# Designing a nanobody against an acidic patch on a DUF2577 domain

The target is a DUF2577 domain-containing protein from Paenibacillaceae, a family whose name simply marks a domain of unknown function. The site chosen on it poses a mixed chemical problem. One side is strongly acidic, with E50, D52, D54 and D55 close together. Greasy residues, I49 and L51, sit among those acids. On the other side is a strand carrying Q100, G101 and Y102, with exposed backbone and polar side chains. A binder has to answer negative charge, cover small hydrophobic areas and satisfy a strand edge, all at once.

Target sequence: MALLIEGGPVSQFKALVREIGHNKDVDIEFATILAPLPDIRIKIDNMPIELDADDVTVCEHLRDHKREVTINGGEVVEMTVMSPIKAGDRVAVAMYADNQGYLVIDRI

The binder is a nanobody, a single antibody domain that reaches its target mainly through three loops, CDR1, CDR2 and CDR3. Residues are numbered sequentially along each chain.

Starting nanobody: EVQLQASGGGLVQAGGSLRLSCAASRSLSSFFRMGWYRQAPGKQRELVASIFDNGGTKYPDSVKGRFAISRDNAENTVYLQMNSLKPEDTAVYYCNTKGYDDEEFWGQGTQVTVSS

Predicted starting complex, target first:
């Protein structure tokens, strides 16, 4: 069974264009690190509340992680990269309108 | 003061489902974050699901894809739908809220037991 869209042909076309053309909003805000990982705490500018470790997700490159690298074209070795985050750091934080969480993207 | 009343726990077989409810004494719009935590004996309390004022959600990898948090603003109630339950999900589950004044409130726990 087919469902019909109400309105005349021009109105139906306009409604379709609006639906297809809709874009997702992404907000980028700046924040200050109040405490580093693992019990990270941040303060987003213009927000009255502090965000804790349960409120945020930190991008992998800002956490402890491992990478394979070469030095001077030599053998592949494994490098452990420690989190660079410290209190006082300024960071960019992404907020998505759809499925919103708070993502710490990078230091600035 | 905020009162949180959690319910819906019980005994269920592995692979089964349960839905937890948390009724709040205040409008849900007064909270920045609402969430569910769980604690098994001898373990640290851990986050299970969060829903933020903007509708965003957060889950740990251990429950992602199996659990879903939702809210009903008209009923001032937050829900946790738990599917594909495993014995390791056995714990006391607590609801929690964080207000815009940074105050947190906790409900009493509800026991969830998953038998193999």
């Amino acid at each position: 069974m087919a469902l019909l869209i109400e309105g005349g042909p021009v109105s139906q076309f306009k409604a379709l264009v609006r639906e297809i053309g809709h874009n997702k909003d992404v907000d980028i805000e700046f924040a200050t690190i109040l405490a580093p990982l693992p019990d990270i705490r941040i303060k987003i500018d213009n927000m009255p509340i502090e965000l804790d470790a349960d409120d945020v997700t930190v991008c992998e490159h800002l956490r402890d992680h491992k990478r394979e690298v070469t030095i001077n074209g030599g053998e592949v070795v494994e490098m452990t990269v420690m989190s660079p985050i410290k209190a006082g750091d300024r960071v960019a934080v992404a907020m998505y309108a759809d499925n919103q969480g708070y993502l710490v993207i990078d230091r600035i | 003061e905020v009162q949180l009343q959690a319910s819906g726990g019980g005994l269920v077989q592995a692979g089964g489902s349960l839905r937890l409810s948390c009724a709040a004494s205040r409008s849900l719009s007064s909270f920045f974050r609402m969430g569910w935590y769980r604690q098994a004996p001898g373990k640290q309390r851990e986050l299970v699901a969060s829903i933020f004022d903007n509708g965003g959600t957060k889950y740990p990898d251990s429950v992602k894809g199996r659990f879903a948090i939702s809210r009903d603003n008209a009923e001032n109630t937050v829900y946790l739908q738990m599917n594909s339950l495993k014995p390791e999900d056995t714990a006391v589950y607590y609801c929690n809220t964080k207000g815009y004044d940074d105050e947190e409130f906790w409900g009493q726990g509800t026991q969830v037991t998953v038998s193999s």

In the starting model, R33 in CDR1 and K98 in CDR3 both form salt bridges with the target's D52 and D55. F32 covers I49, L51 and Y102, while F52 in CDR2 rests against D55 and Y102. From the framework, Y37 hydrogen-bonds to D54. Two acidic CDR3 residues, D102 and E104, lie near target acids.

Every structure and every outcome described here was computed, not measured. Each variant was compared with the reference, meaning the best design up to that point.

## F52S and N54S

This variant carried two CDR2 mutations, F to S at position 52 and N to S at position 54. Together they were predicted to weaken binding severely, so the reference stayed as it was. F52 had been lying against the target's D55 and Y102, while N54 only grazed Y102. The variant gave no dependable model of the complex, so its new contacts cannot be read. Losing a large aromatic side chain may have mattered, but the pair was not separated.

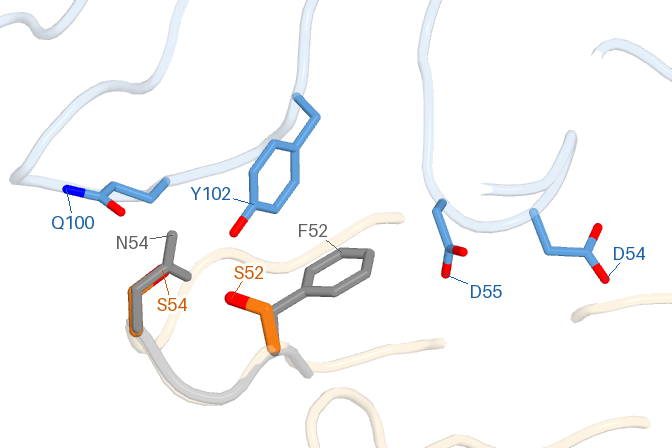
The F52S and N54S mutations laid onto the earlier design's pose, with the old side chains in gray, the new ones in orange and target residues D54, D55, Q100 and Y102 in blue. Only one of the repeated predictions is pictured each time, with dashes for its possible hydrogen bonds; the text goes by what most predictions agree on, which may be fewer bonds.

## K58S

The K to S mutation at position 58, near the end of CDR2, was predicted to leave binding about level, and the reference was kept. K58 had reached the target backbone at A53, D54 and V56 through its side chain. S58 made only faint contact with T57 and N99, and the neighboring binder residue T57 lost its backbone pairing with Q100. The contacts alone would suggest a loss. Perhaps the lysine's hydrogen bonds, at an exposed edge, were worth little overall.

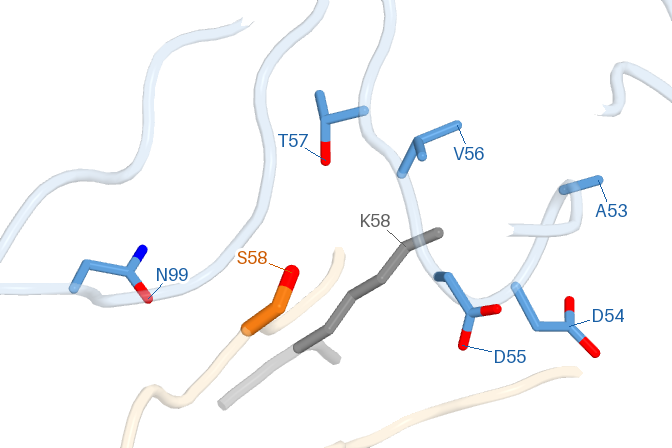
The K58S mutation, with target residues A53, D54, D55, V56, T57 and N99.

## F52I and Y100F

Here F became I at position 52 in CDR2, and Y became F at position 100 in CDR3. The variant was predicted to weaken binding drastically and was not carried forward. F52 had covered D55 and Y102, whereas the binder's Y100 only brushed P48 and I49. Again the modelled complex was too uncertain to show what replaced those contacts. Isoleucine is greasy but not aromatic, which may be part of the problem, though Y100F could also have contributed.

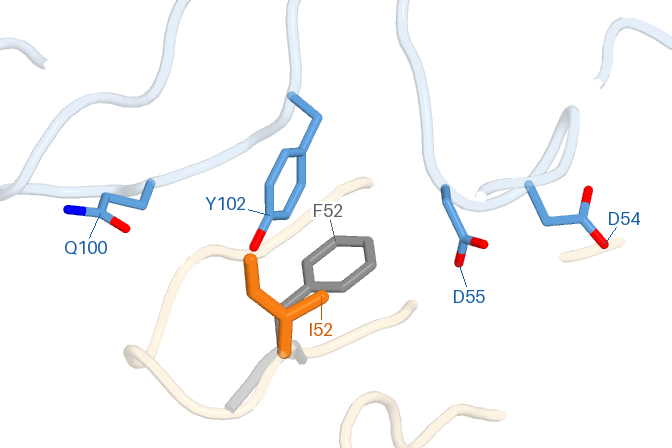
The F52I mutation laid onto the earlier design's pose, with target residues D54, D55, Q100 and Y102.

## N54L and D102S

This variant paired N to L at position 54 in CDR2 with D to S at position 102 in CDR3. It was predicted to strengthen binding and became the new reference. L54 lay against the target's Q100 and formed a backbone hydrogen bond to it, where N54 had hardly touched the target. At position 102, an acidic side chain near E50 gave way to a small neutral one. Easing that repulsion is a plausible benefit, as is the added contact at Q100, but the two mutations were not tested apart.

The gain had costs. F52 shifted its contact from Y102 to Q100, T57 lost its backbone bond to Q100, and K58 lost its bond to the backbone of A53.

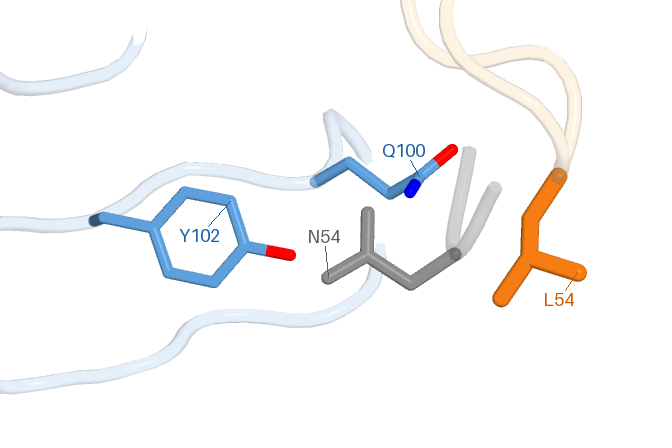
The N54L mutation, with target residues Q100 and Y102.

## F52R

F to R at position 52 was predicted to strengthen binding, and the mutation was carried forward. In the reference, F52 had rested on D55 and Q100. R52 kept the contact with Q100 and added side-chain hydrogen bonds to Y102 and to the backbone of N99 and Q100. The adjacent D53 also gained a backbone hydrogen bond to Q100. The likely reason is that arginine is both long and polar, so it can cover part of the strand while bonding to it, which phenylalanine cannot do.

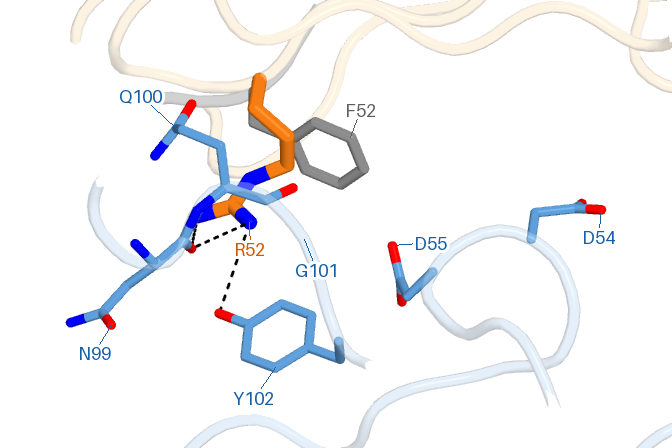
The F52R mutation, with target residues D54, D55, N99, Q100, G101 and Y102.

## G56L

Replacing G with L at position 56, still in CDR2, was predicted to strengthen binding, and this variant became the reference. G56 already had a backbone hydrogen bond to the target's Q100. L56 kept it and placed a greasy side chain against A97 and Q100. F32 regained contact with Y102, while R52 gave up its bond to N99 and D53 lost its bonds to Q100. The added hydrophobic cover probably outweighed those losses.

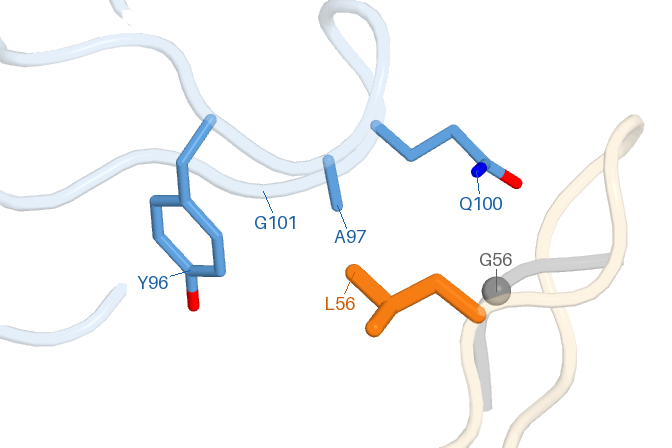
The G56L mutation, with target residues Y96, A97, Q100 and G101.

## G99A

G to A at position 99 in CDR3 was predicted to make essentially no difference, so the reference was retained. Both residues came only marginally near the target's I49. Alanine adds a single methyl group, probably too little to matter at a position with so little contact.

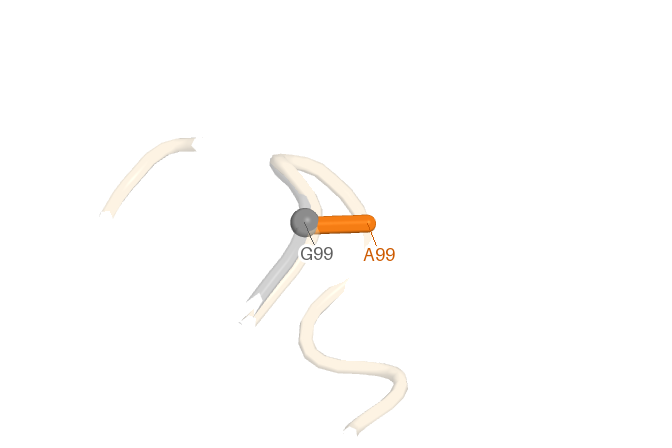
The G99A mutation, with no target residue close enough to be drawn.

## R33L

The R to L mutation at position 33 in CDR1 was predicted to weaken binding severely, and it was dropped. R33 had formed salt bridges with the target's D52 and D55. Leucine is of fair size but carries no charge, so it cannot replace them. The variant yielded no trustworthy arrangement of the two proteins, and the loss of charge opposite two acids is the likeliest cause.

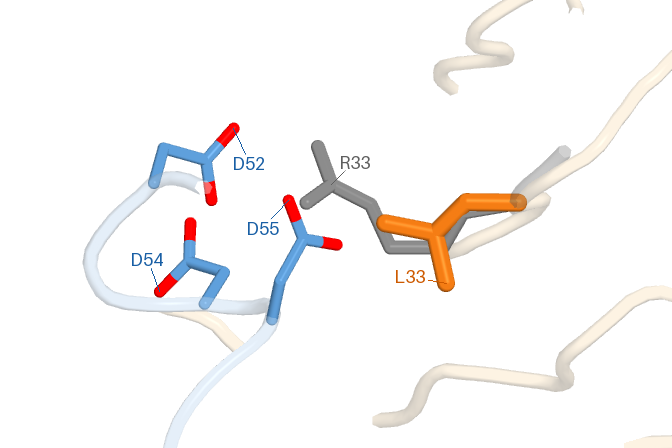
The R33L mutation laid onto the earlier design's pose, with target residues D52, D54 and D55.

## R52N

At position 52, R to N was predicted to weaken binding by a wide margin, leaving the reference in place. R52 had covered Q100 and hydrogen-bonded to Y102 and to the backbone of Q100. N52 held no lasting contact with the target, and the effect spread: L54 and G55 lost their backbone bonds to Q100, and L54 lost its side-chain contact there too. Asparagine is polar but much shorter than arginine, which probably explains why it could not do the same job.

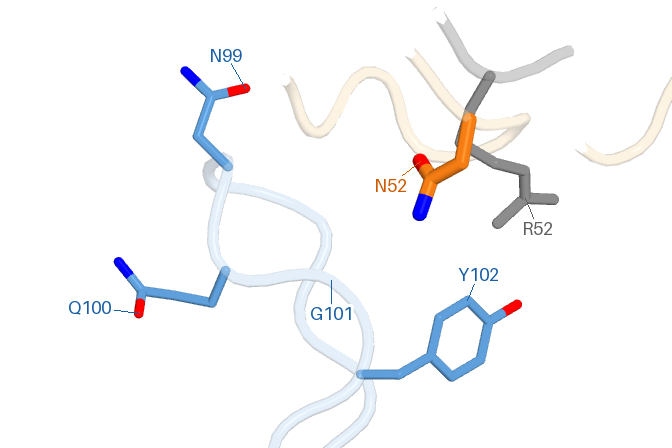
The R52N mutation, with target residues N99, Q100, G101 and Y102.

## R33G and L56Y

Two loops changed here, with R to G at position 33 in CDR1 and L to Y at position 56 in CDR2. The variant was predicted to weaken binding severely and was set aside. R33 had bridged D52 and D55, and L56 had covered A97 and Q100 while bonding to Q100 through its backbone. No reliable complex emerged from the modelling. Glycine removes the charged side chain entirely, a likely cause of harm, but this leaves the effect of tyrosine at position 56 unknown.

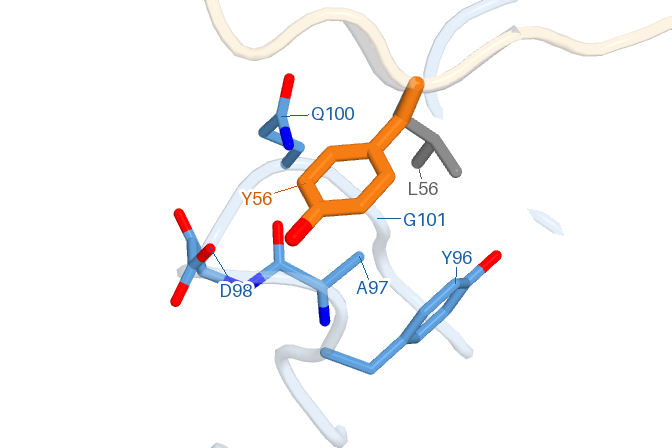
The L56Y mutation laid onto the earlier design's pose, with target residues Y96, A97, D98, Q100 and G101.

## R33H and K98L

This variant changed both basic residues facing the acidic patch, R to H at position 33 and K to L at position 98. Binding was predicted to weaken drastically, and the reference did not change. Both original residues had formed salt bridges with D52 and D55, and K98 had also touched I49 and bonded to the backbone of E50. The model offered no firm replacement contacts. Histidine is at most a weaker positive charge than arginine, and leucine has none, so a loss of charge fits the result without dividing the blame.

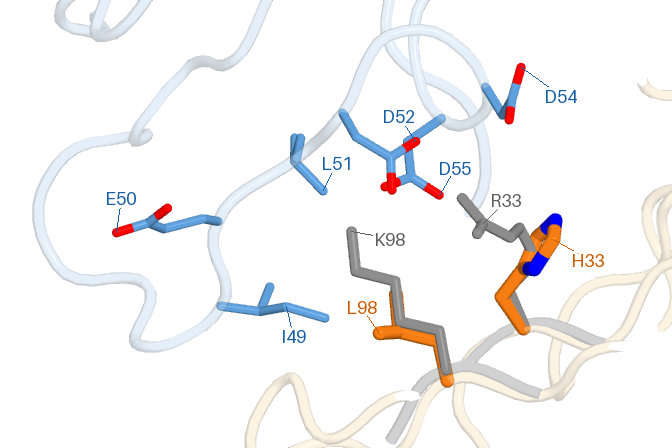
The R33H and K98L mutations laid onto the earlier design's pose, with target residues I49, E50, L51, D52, D54 and D55.

## F32V and R52D

F to V at position 32 in CDR1 was combined with R to D at position 52 in CDR2. The pair was predicted to weaken binding severely and was not kept. F32 had covered the target's I49, L51 and Y102, while R52 had held Q100 and Y102. The variant's pose was too unsettled to interpret. Valine covers less surface than phenylalanine, and aspartate brings negative charge to an acidic neighborhood. Either could plausibly hurt, and their shares are unknown.

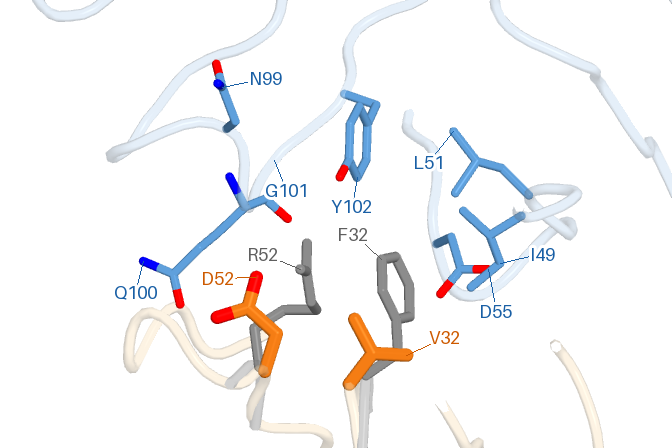
The F32V and R52D mutations laid onto the earlier design's pose, with target residues I49, L51, D55, N99, Q100, G101 and Y102.

## R52F

R to F at position 52 restored the starting residue within the improved loop. It was predicted to weaken binding, though less dramatically than R52N, and the reference stood. F52 still covered Q100 but lost the side-chain hydrogen bonds to Y102 and to the backbone of Q100. Elsewhere, F32 gained contact with D55, and K58 moved its bond from the backbone of D54 to that of D55. The missing polar bonds are the probable reason for the decline.

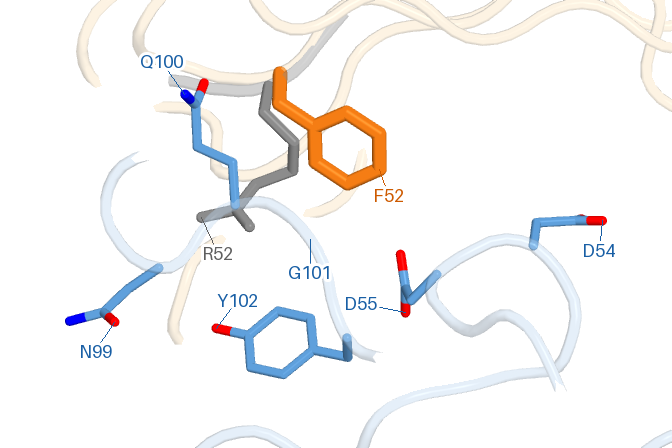
The R52F mutation, with target residues D54, D55, N99, Q100, G101 and Y102.

## S102T

S to T at position 102 in CDR3 was predicted to have a neutral effect, and the reference carried on. S102 was by now hydrogen-bonded to the backbone of the target's E50, and T102 kept that bond. Both side chains carry a hydroxyl group, so the extra methyl on threonine seems to have been tolerated without adding anything.

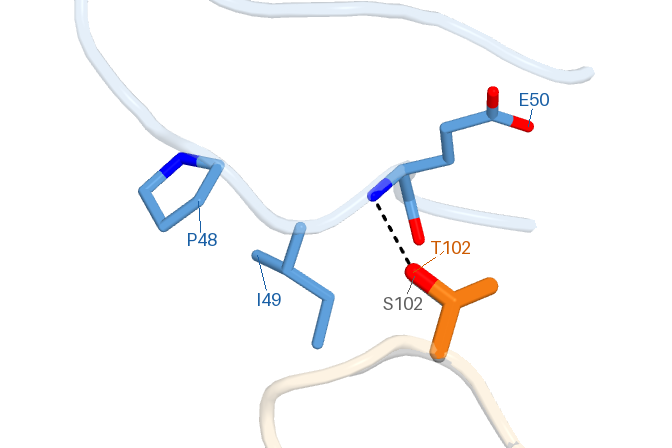
The S102T mutation, with target residues P48, I49 and E50.

## L54M

Changing L to M at position 54 was predicted to leave binding much the same, and it was not adopted. M54 kept both the backbone hydrogen bond to Q100 and the side-chain contact with it, and it also touched D98. The two side chains are similar in size and both greasy, which probably makes them near equivalents here.

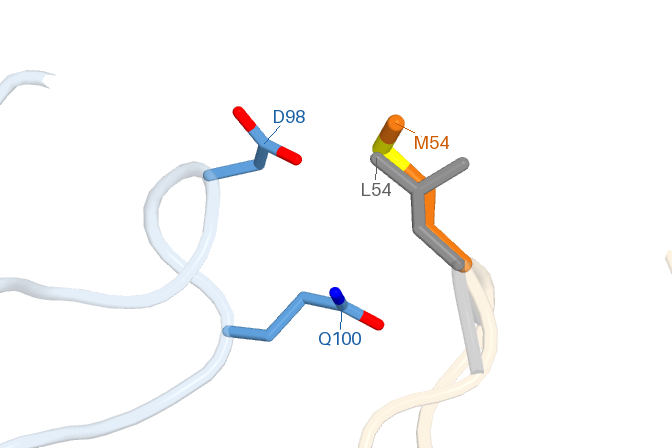
The L54M mutation, with target residues D98 and Q100.

## L54I and Y100L

L to I at position 54 came together with Y to L at position 100 in CDR3. The variant was predicted to weaken binding severely, so the reference held. L54 had been bonded to and resting on the target's Q100, while the binder's Y100 only skimmed I49. No dependable pose was found. Isoleucine is as greasy as leucine, so hydrophobicity alone does not account for the drop, and the contacts do not show which mutation was responsible.

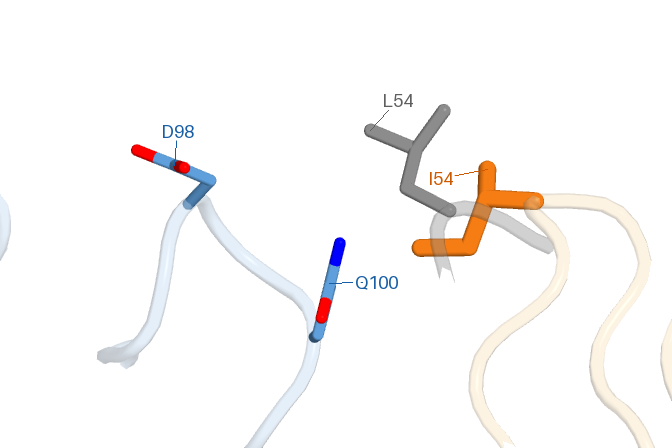
The L54I mutation, with target residues D98 and Q100.

## R33A

R to A at position 33 was predicted to weaken binding severely, and the mutation was rejected. The salt bridges to D52 and D55 vanished, and A33 kept no stable contact of its own. R52 gained a bond to the backbone of N99, which evidently did not compensate. Alanine is small and uncharged, so the likely reason is once more the unanswered acids.

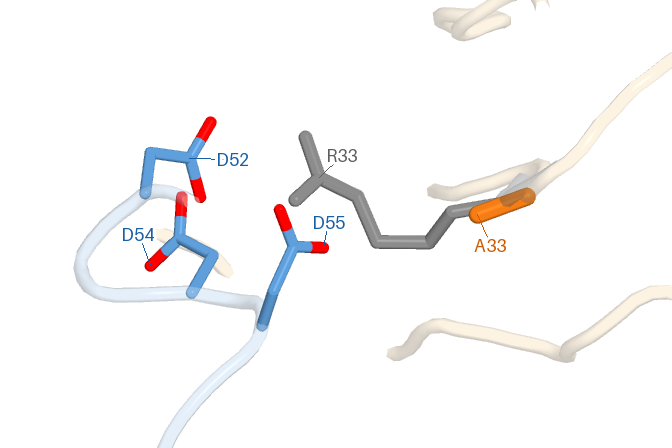
The R33A mutation, with target residues D52, D54 and D55.

## L54V

With L to V at position 54, binding was predicted to weaken, a clear but not extreme decline, and the reference was kept. V54 retained both the backbone hydrogen bond and the side-chain contact with Q100, so the listed contacts do not explain the result. Valine is smaller than leucine, and it may simply cover Q100 less fully.

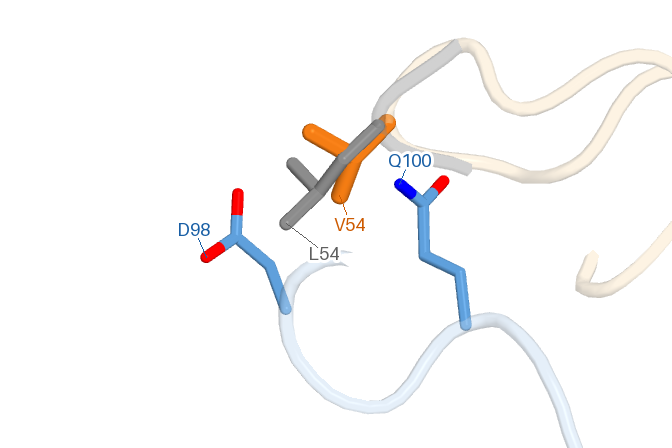
The L54V mutation, with target residues D98 and Q100.

## R33M

R to M at position 33 was predicted to weaken binding severely, and the reference was unchanged. Methionine is long and flexible but uncharged. It lost the salt bridges to D52 and D55 and found no lasting contact in their place. This suggests that length without positive charge is not enough.

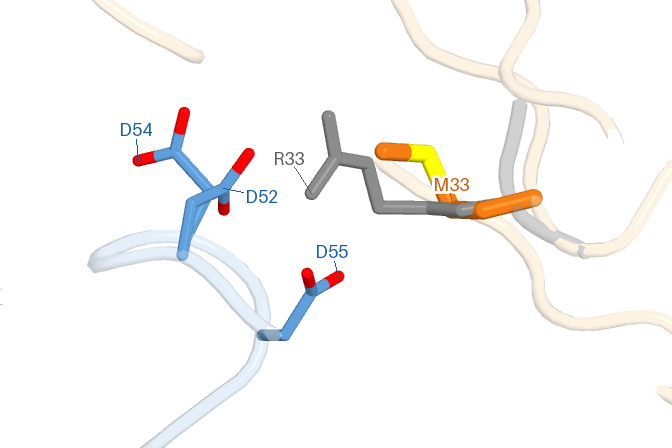
The R33M mutation, with target residues D52, D54 and D55.

## The final design

The best design was therefore the reference set by G56L. It differs from the starting nanobody by four mutations: F52R, N54L, G56L and D102S. Its predicted improvement over the start is large, and its interface was modelled with confidence.

Final nanobody: EVQLQASGGGLVQAGGSLRLSCAASRSLSSFFRMGWYRQAPGKQRELVASIRDLGLTKYPDSVKGRFAISRDNAENTVYLQMNSLKPEDTAVYYCNTKGYDSEEFWGQGTQVTVSS

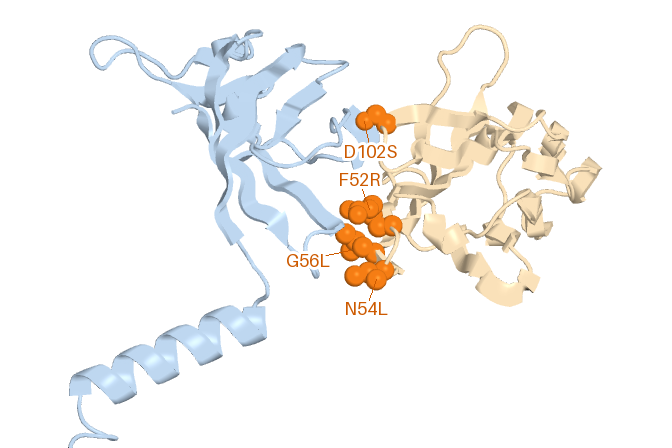
The whole final complex, with the target in pale blue, the binder in pale orange and the side chains that differ from the start shown as orange spheres.

## What this target wants from a binder

The predictions favor positive charge against the acidic patch. Position 33 calls for arginine: leucine, alanine and methionine each failed badly on their own, and glycine and histidine did so in company with other mutations. K98 makes similar salt bridges and is worth keeping, although it was only tested alongside R33H.

Along the strand around Q100, position 52 favors a long side chain that can both cover the surface and form hydrogen bonds. Arginine did better than phenylalanine in two different settings, and asparagine was much worse. Serine, isoleucine and aspartate appeared only in poor pairs. Position 54 suits an unbranched-looking fit less than a simple rule of greasiness: leucine and methionine were predicted to be equivalent, valine was weaker, and isoleucine remains unresolved. Position 56 gains from leucine over glycine, while tyrosine there is still an open question.

F32 covers I49, L51 and Y102, so a large aromatic residue looks sensible, though its only replacement came with R52D. At position 102, a small hydroxyl side chain, serine or threonine, bonds to the backbone of E50. Removing the original aspartate probably helped, but that change arrived with N54L.

Positions 58 and 99 appear more forgiving, at least for the single changes tried. The main things to avoid are losing the arginine at position 33, shortening the side chain at position 52, and placing acidic side chains against the target's own acids.